A surface that mixes carboxylates with aromatic rings poses a double problem: a binder must satisfy charged groups that are comfortable in water while covering nonpolar ones beside them. The surface here belongs to a 2Fe-2S ferredoxin from Comamonadaceae, and the binder is a nanobody. Every structure and binding outcome that follows is computed by a model, not measured.

Target sequence: MSTHVSTQAEAIQCEADGFEFEAVPGRTLMQALKDTGFDIEASCEGCLVCATCHVVLAPEWYERLGPPAADEQALLDCLAVTSPTSRLSCQIVLASEMHGLSVEIPR

Starting nanobody: QVQLVESGGGLVQAGGSLRLSCAASGISSKLAAMAWYRQDPGKQRALVARIISSGRTDYDDSVKGRFTISRDNAKNTVHLQMNSLKPEDTAVYYCNAEDPKYRENYWGQGTQVTVSS

Co-folded model of the target and the binder:
Amino acid sequence: MSTHVSTQAEAIQCEADGFEFEAVPGRTLMQALKDTGFDIEASCEGCLVCATCHVVLAPEWYERLGPPAADEQALLDCLAVTSPTSRLSCQIVLASEMHGLSVEIPR
Amino acid sequence: QVQLVESGGGLVQAGGSLRLSCAASGISSKLAAMAWYRQDPGKQRALVARIISSGRTDYDDSVKGRFTISRDNAKNTVHLQMNSLKPEDTAVYYCNAEDPKYRENYWGQGTQVTVSS
């Protein structure tokens, strides 16, 4: 198996709210969004005690990634407004097969 | 206040070259992308080239191999090296910057490129 990392070869392309960015697999989507400069809330920093890192996945990506786990769903259920494809970005660990991931950041 | 200022346009003979430059000022946030668009009379702006902060580029098919986009993230500047210019490259070229923090697109005032045959 290869352990070498090349520029661009391990990065995946993502977009949020129509703004394209690249992210490194192994990091959470929340971390990648913050690093890119999106003003995403992340009050609990991924500790599953808040839902401020809420994103809405494109339908094809929700189908590929699957529904949230029970603890994540419980936090999503506390939000006043969600989408059928809502997830918490702190619970999405980026992987190489997620090239083309598309999300929206609710306001 | 954010301002994008283009320079480098002008009149050039077919086969010649121009280098467009754009400097963004008043930016306090990271820019996800910078780009050049063109606008022909009576048409909507069309993407010519885009470069994201990681350095990846996208080009319109009509300019691949002739135009090169580059950016300096520290200075928030973007350049378009336009080689082998053709009369059909004649247009107003606009600088664009994408600000993910405010979910805004910023635009310059445009610079005219005219390629004479």

Residues are numbered sequentially along each chain, not by an antibody scheme. The site takes in the target's strand residues Q13 and F19 to E22, helical K34 to T36, and loop residues D17, G37 to D39 and I105 to R107. Each design is built on the best so far, called the reference, and compared with it. All substitutions are in the nanobody.

The first design is R50T, in CDR2, where the arginine only grazes the target's E20. With R50T installed, the nanobody is predicted to be a poorer binder. The model cannot place it with confidence. So faint a contact hardly explains the loss, though a positive charge near an acidic strand may help at a distance.

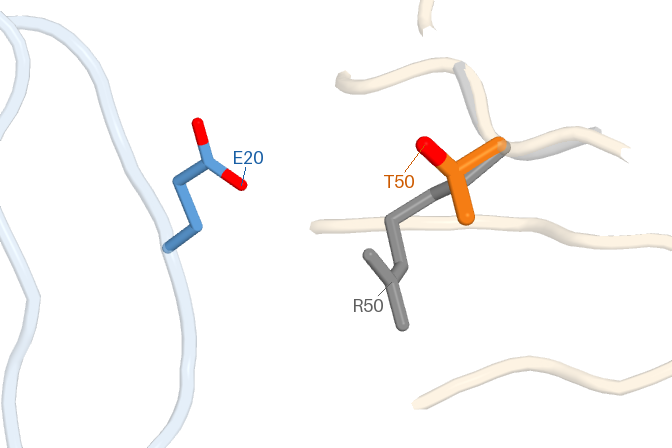
R50T, overlaid on the earlier pose near E20, with the old side chain gray, the new one orange and target residues blue. Only one of the repeated predictions is pictured each time, with dashes for its possible hydrogen bonds; a bond that most other predictions lack is treated as absent in the text.

R103D reverses a charge in CDR3. The arginine forms a salt bridge with the target's D17 and lies against F19, I105 and the like-charged R107. If R103D is introduced, binding is expected to weaken. No reliable pose emerges. Aspartate could complement R107, but it probably repels D17 and is too short to cover F19.

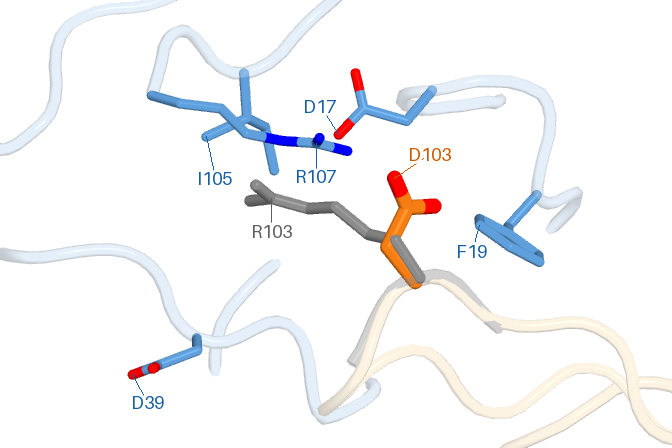
R103D, overlaid on the earlier pose, with target D17, F19, I105 and R107.

I52L reshapes a CDR2 side chain that rests on the target's F21 and E22. Against the reference, I52L likely wins on predicted binding. Leucine keeps both contacts and reaches E20. Moving the branch one carbon outward may fit the same nonpolar bulk more closely to the strand. This design becomes the reference.

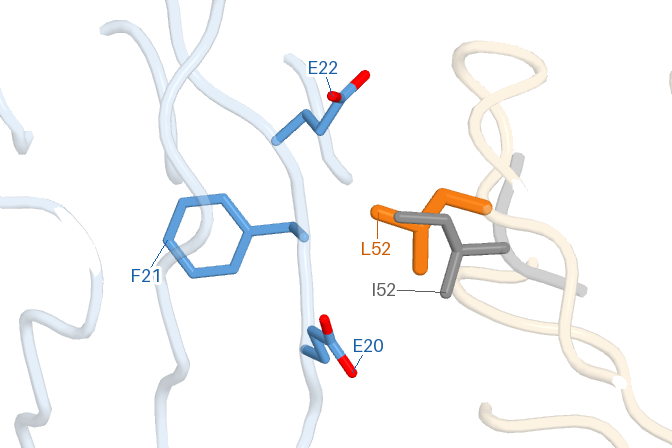
I52L beside target E20, F21 and E22.

P100L replaces the CDR3 proline that nestles against the target's T36, G37 and F38. The computed outcome for engagement is a large loss. The complex has no dependable pose. Proline is compact and restrains its backbone, so leucine may both crowd this spot and loosen the loop.

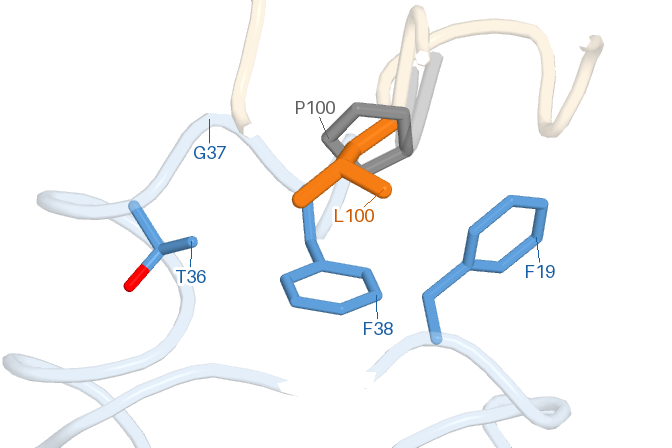
P100L with target F19, T36, G37 and F38.

In K30T/D99S, the CDR1 lysine being replaced hydrogen bonds to the backbone of the target's D35 and touches G37, while the CDR3 aspartate just brushes F19. The predicted binding call is a gain. T30 gives up the hydrogen bond and leans on T36, S99 remains marginal, and the nanobody's R103 loses its packing on I105. These contacts do not explain the gain. Removing a carboxylate near an acidic target may help, but the two effects cannot be separated. Both substitutions enter the reference.

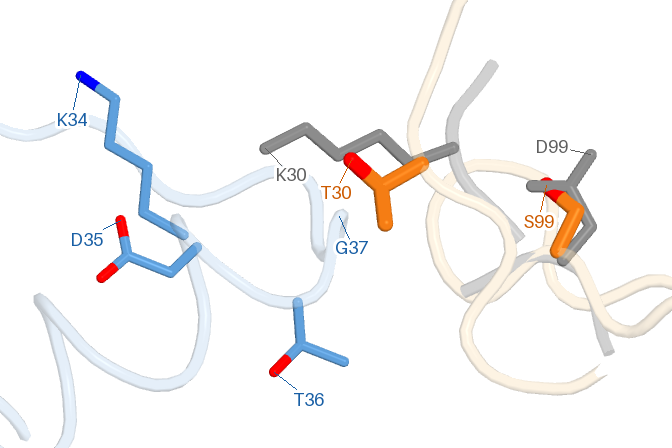
K30T/D99S with target K34, D35, T36 and G37.

T30K/A32S restores the lysine in place of the threonine lying on the target's T36, and alters an alanine that skims E20 and T36. With this pair installed, the model predicts a superior binder. K30 regains its hydrogen bond to the D35 backbone and packs against T36 and G37, while S32 lightly touches F19, E20 and T36. The lysine's reach is a plausible benefit, although the serine may contribute. The reference now carries A32S, I52L and D99S.

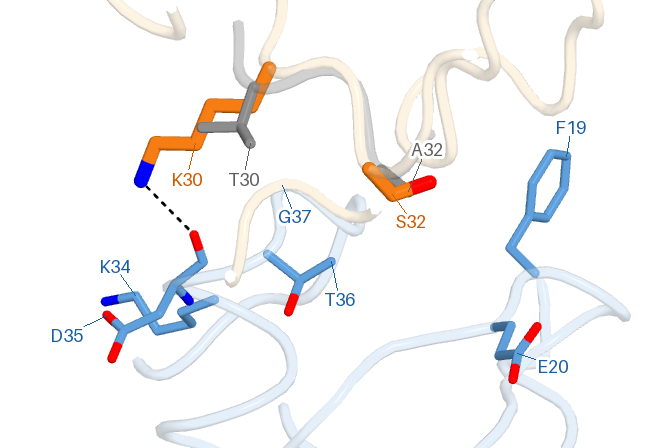
T30K/A32S with target F19, E20 and K34 to G37.

L52P/K101D changes two loops. In the reference, L52 packs on the target's F21, while K101 lies along D39 and makes a backbone-to-backbone hydrogen bond with G37. If these substitutions are introduced, predicted binding weakens sharply. The model finds no convincing arrangement. Proline may distort CDR2, and aspartate would face the like charge of D39; either could be responsible.

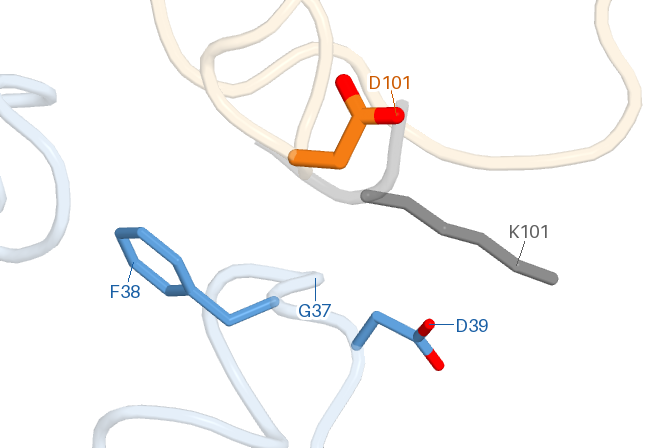
K101D, overlaid on the earlier pose, with target G37, F38 and D39.

S32N/E98Y replaces the serine at the fringe of the target's F19, E20 and T36, along with a CDR3 glutamate that packs on F19. Against the reference, this design is predicted to lose by a wide margin. Its pose is uncertain. Both side chains grow, so crowding around F19 is possible, but neither can be singled out.

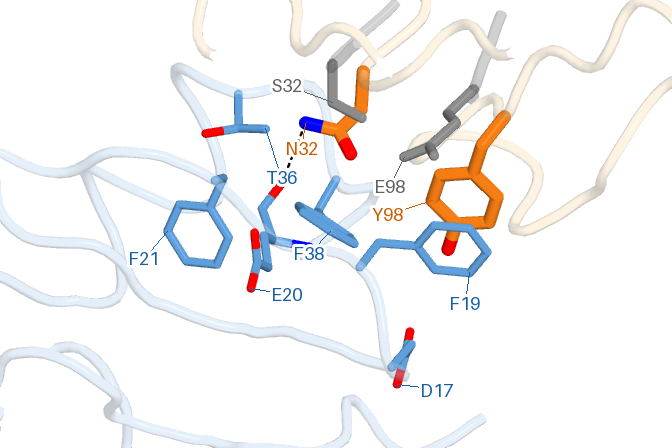
S32N/E98Y with target D17, F19, E20, F21, T36 and F38.

L52K/R56I moves a positive charge within CDR2. L52 touches the target's F21, and R56 hydrogen bonds to Q13, packs on Q13 and E22, and forms a salt bridge with E20. The modelled outcome is a large loss. K52 takes over the bond to Q13 and pairs with both E20 and E22, but leaves F21. I56 touches only E22, and the nanobody's S54 stops packing on that residue. New salt bridges evidently need not repay lost packing, perhaps because charged groups must shed water to form them.

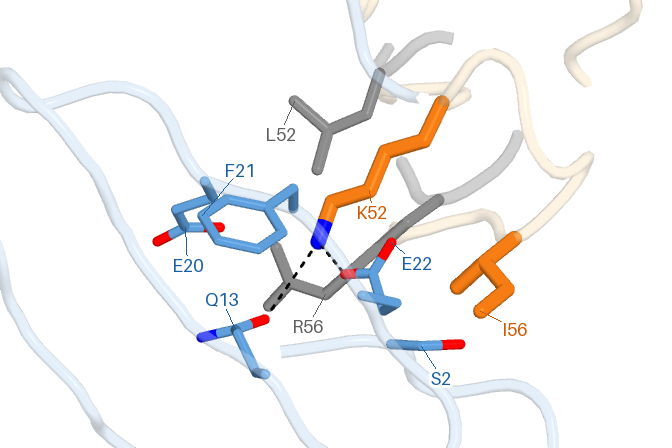
L52K/R56I with target S2, Q13, E20, F21 and E22.

R56Y/K101Y replaces the arginine that engages the target's Q13, E20 and E22, and the lysine that meets G37 and D39. The computed binding call is a loss. Y56 still packs on Q13 and E22 but lacks the hydrogen bond and salt bridge, whereas Y101 keeps the lysine's contacts. Elsewhere in the nanobody, P100 trades target F19 for T36, K30 leaves T36, and R103 gains F38. Losing two positive charges opposite acidic residues is a likely cause, though their shares are unknown.

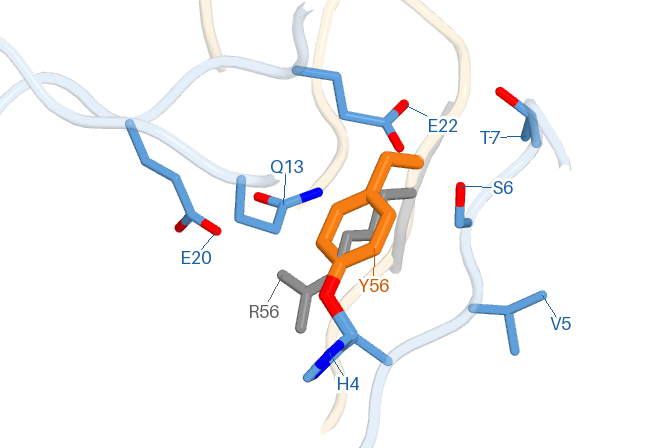
R56Y with target H4 to T7, Q13, E20 and E22.

R56N/R103M replaces two arginines. R56 again holds the target's Q13, E20 and E22, while R103 pairs with D17, packs on F19 and R107, and hydrogen bonds to the I105 backbone. With both substitutions installed, the nanobody is expected to be a far inferior binder. No trustworthy pose results. Neither replacement can form a salt bridge, so the design probably gives up anchors at both ends of the site.

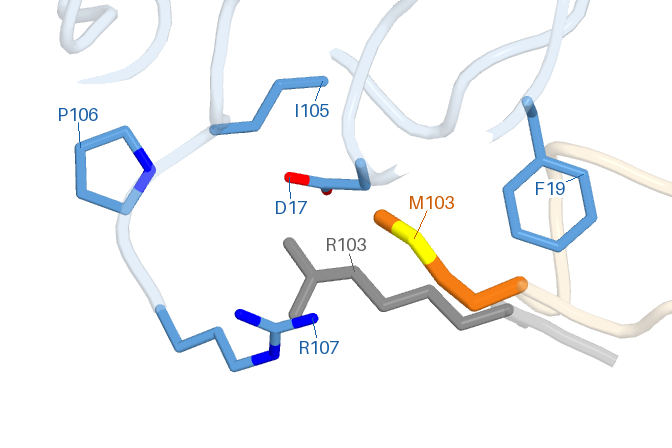
R103M with target D17, F19, I105, P106 and R107.

R50L/P100L combines a change at the arginine grazing the target's E20 with one at the proline, which now sits on F19, G37 and F38. If the pair is introduced, modelled binding falls steeply. The binder again has no settled placement. P100L was very costly alone in an earlier reference and could account for this, so little is learned about L50.

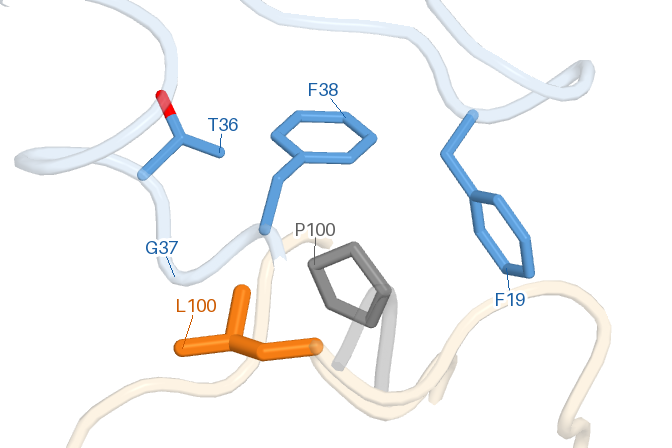
P100L, overlaid on the earlier pose, with target F19, T36, G37 and F38.

L52Y puts an aromatic ring in place of the leucine on the target's F21. Against the reference, L52Y likely loses on predicted binding. The tyrosine packs on E20 and hydrogen bonds to it, but abandons F21, as lysine did. This suggests that a medium aliphatic side chain on F21 is worth more here than an added polar contact.

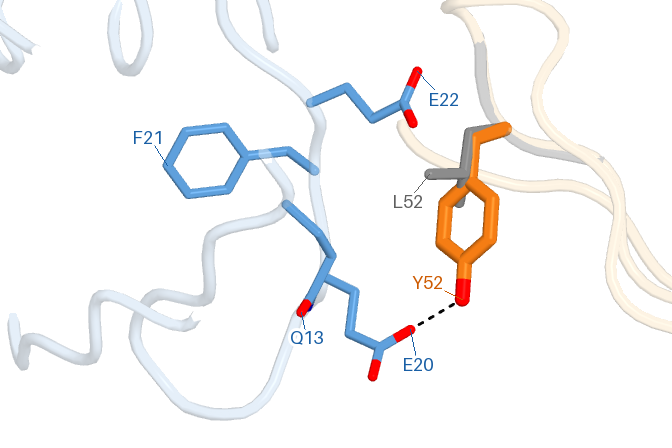
L52Y with target Q13, E20, F21 and E22.

S99G removes a side chain that scarcely reaches the target's F19. The predicted outcome for engagement is a large loss. The model gives no secure pose, and the tiny contact does not explain why. Glycine may allow CDR3 more freedom than serine or aspartate does, unsettling its neighbors.

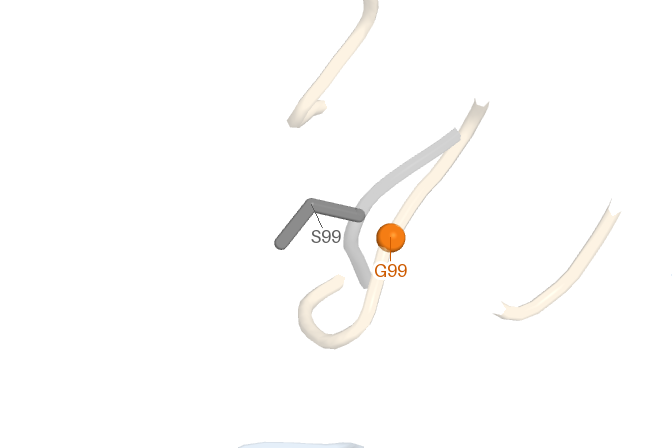
S99G, overlaid on the earlier pose, with no target residue close enough to be drawn.

R103Y changes only the arginine that bridges to the target's D17, bonds to the I105 backbone and lies against F19 and R107. The modelled binding call is a heavy loss. The pose cannot be assigned with confidence. A ring might pack on F19, but tyrosine, like aspartate and methionine, offers D17 no positive charge. Arginine's combination of length, charge and hydrogen bond donors seems to outweigh any repulsion from R107.

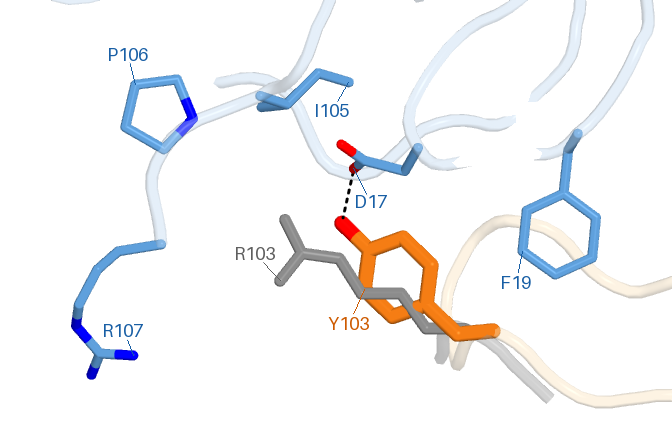
R103Y with target D17, F19, I105, P106 and R107.

K101R/N105D alters the lysine that meets the target's G37 and D39, and a CDR3 asparagine in slight contact with F19. With K101R/N105D installed, the model predicts a much poorer binder. R101 keeps the lysine's contacts and adds a salt bridge to D39, while D105 makes no steady contact. The contacts do not account for the loss. An extra carboxylate near an acidic surface could be at fault, but the arginine is not tested alone.

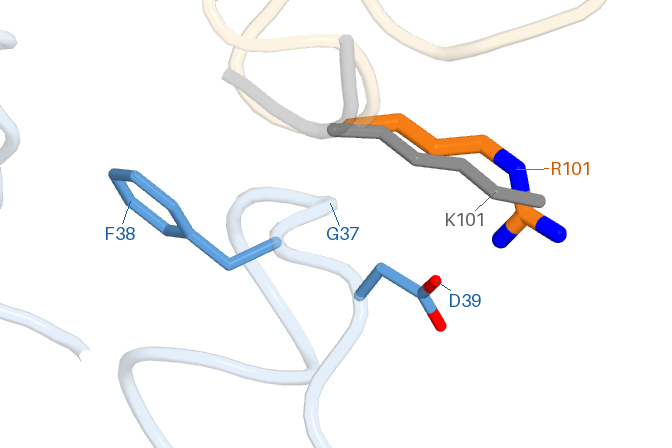
K101R with target G37, F38 and D39.

The best design overall is A32S/I52L/D99S. It is predicted to bind far better than the starting nanobody, although the model is only moderately confident of its interface.

Final nanobody: QVQLVESGGGLVQAGGSLRLSCAASGISSKLSAMAWYRQDPGKQRALVARILSSGRTDYDDSVKGRFTISRDNAKNTVHLQMNSLKPEDTAVYYCNAESPKYRENYWGQGTQVTVSS

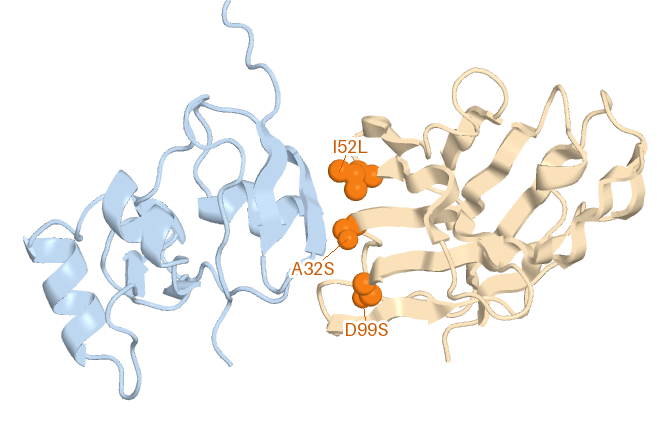
The whole final complex, with the target pale blue, the nanobody pale orange and side chains that differ from the start as orange spheres.

For this target, the predictions favor compact nonpolar packing flanked by long, positively charged side chains. The best supported choices are leucine at binder position 52 on the target's F21, proline at 100 against F19, G37 and F38, and arginine at 103 reaching D17 and the I105 backbone. Arginine at 56 for Q13 and E20, lysine at 30 for the D35 backbone and lysine at 101 beside D39 are also favored, though only from paired substitutions. S54 on the target's E22 and E98 on F19 complete the modelled interface.

At the margins, the predictions favor keeping R50 and small serines at 32 and 99. They argue against glycine at 99, leucine at 100, trading the F21 contact for polar bonds and, less certainly, adding acidic residues to CDR3. A new salt bridge or hydrogen bond is not, by itself, a sign of better predicted binding.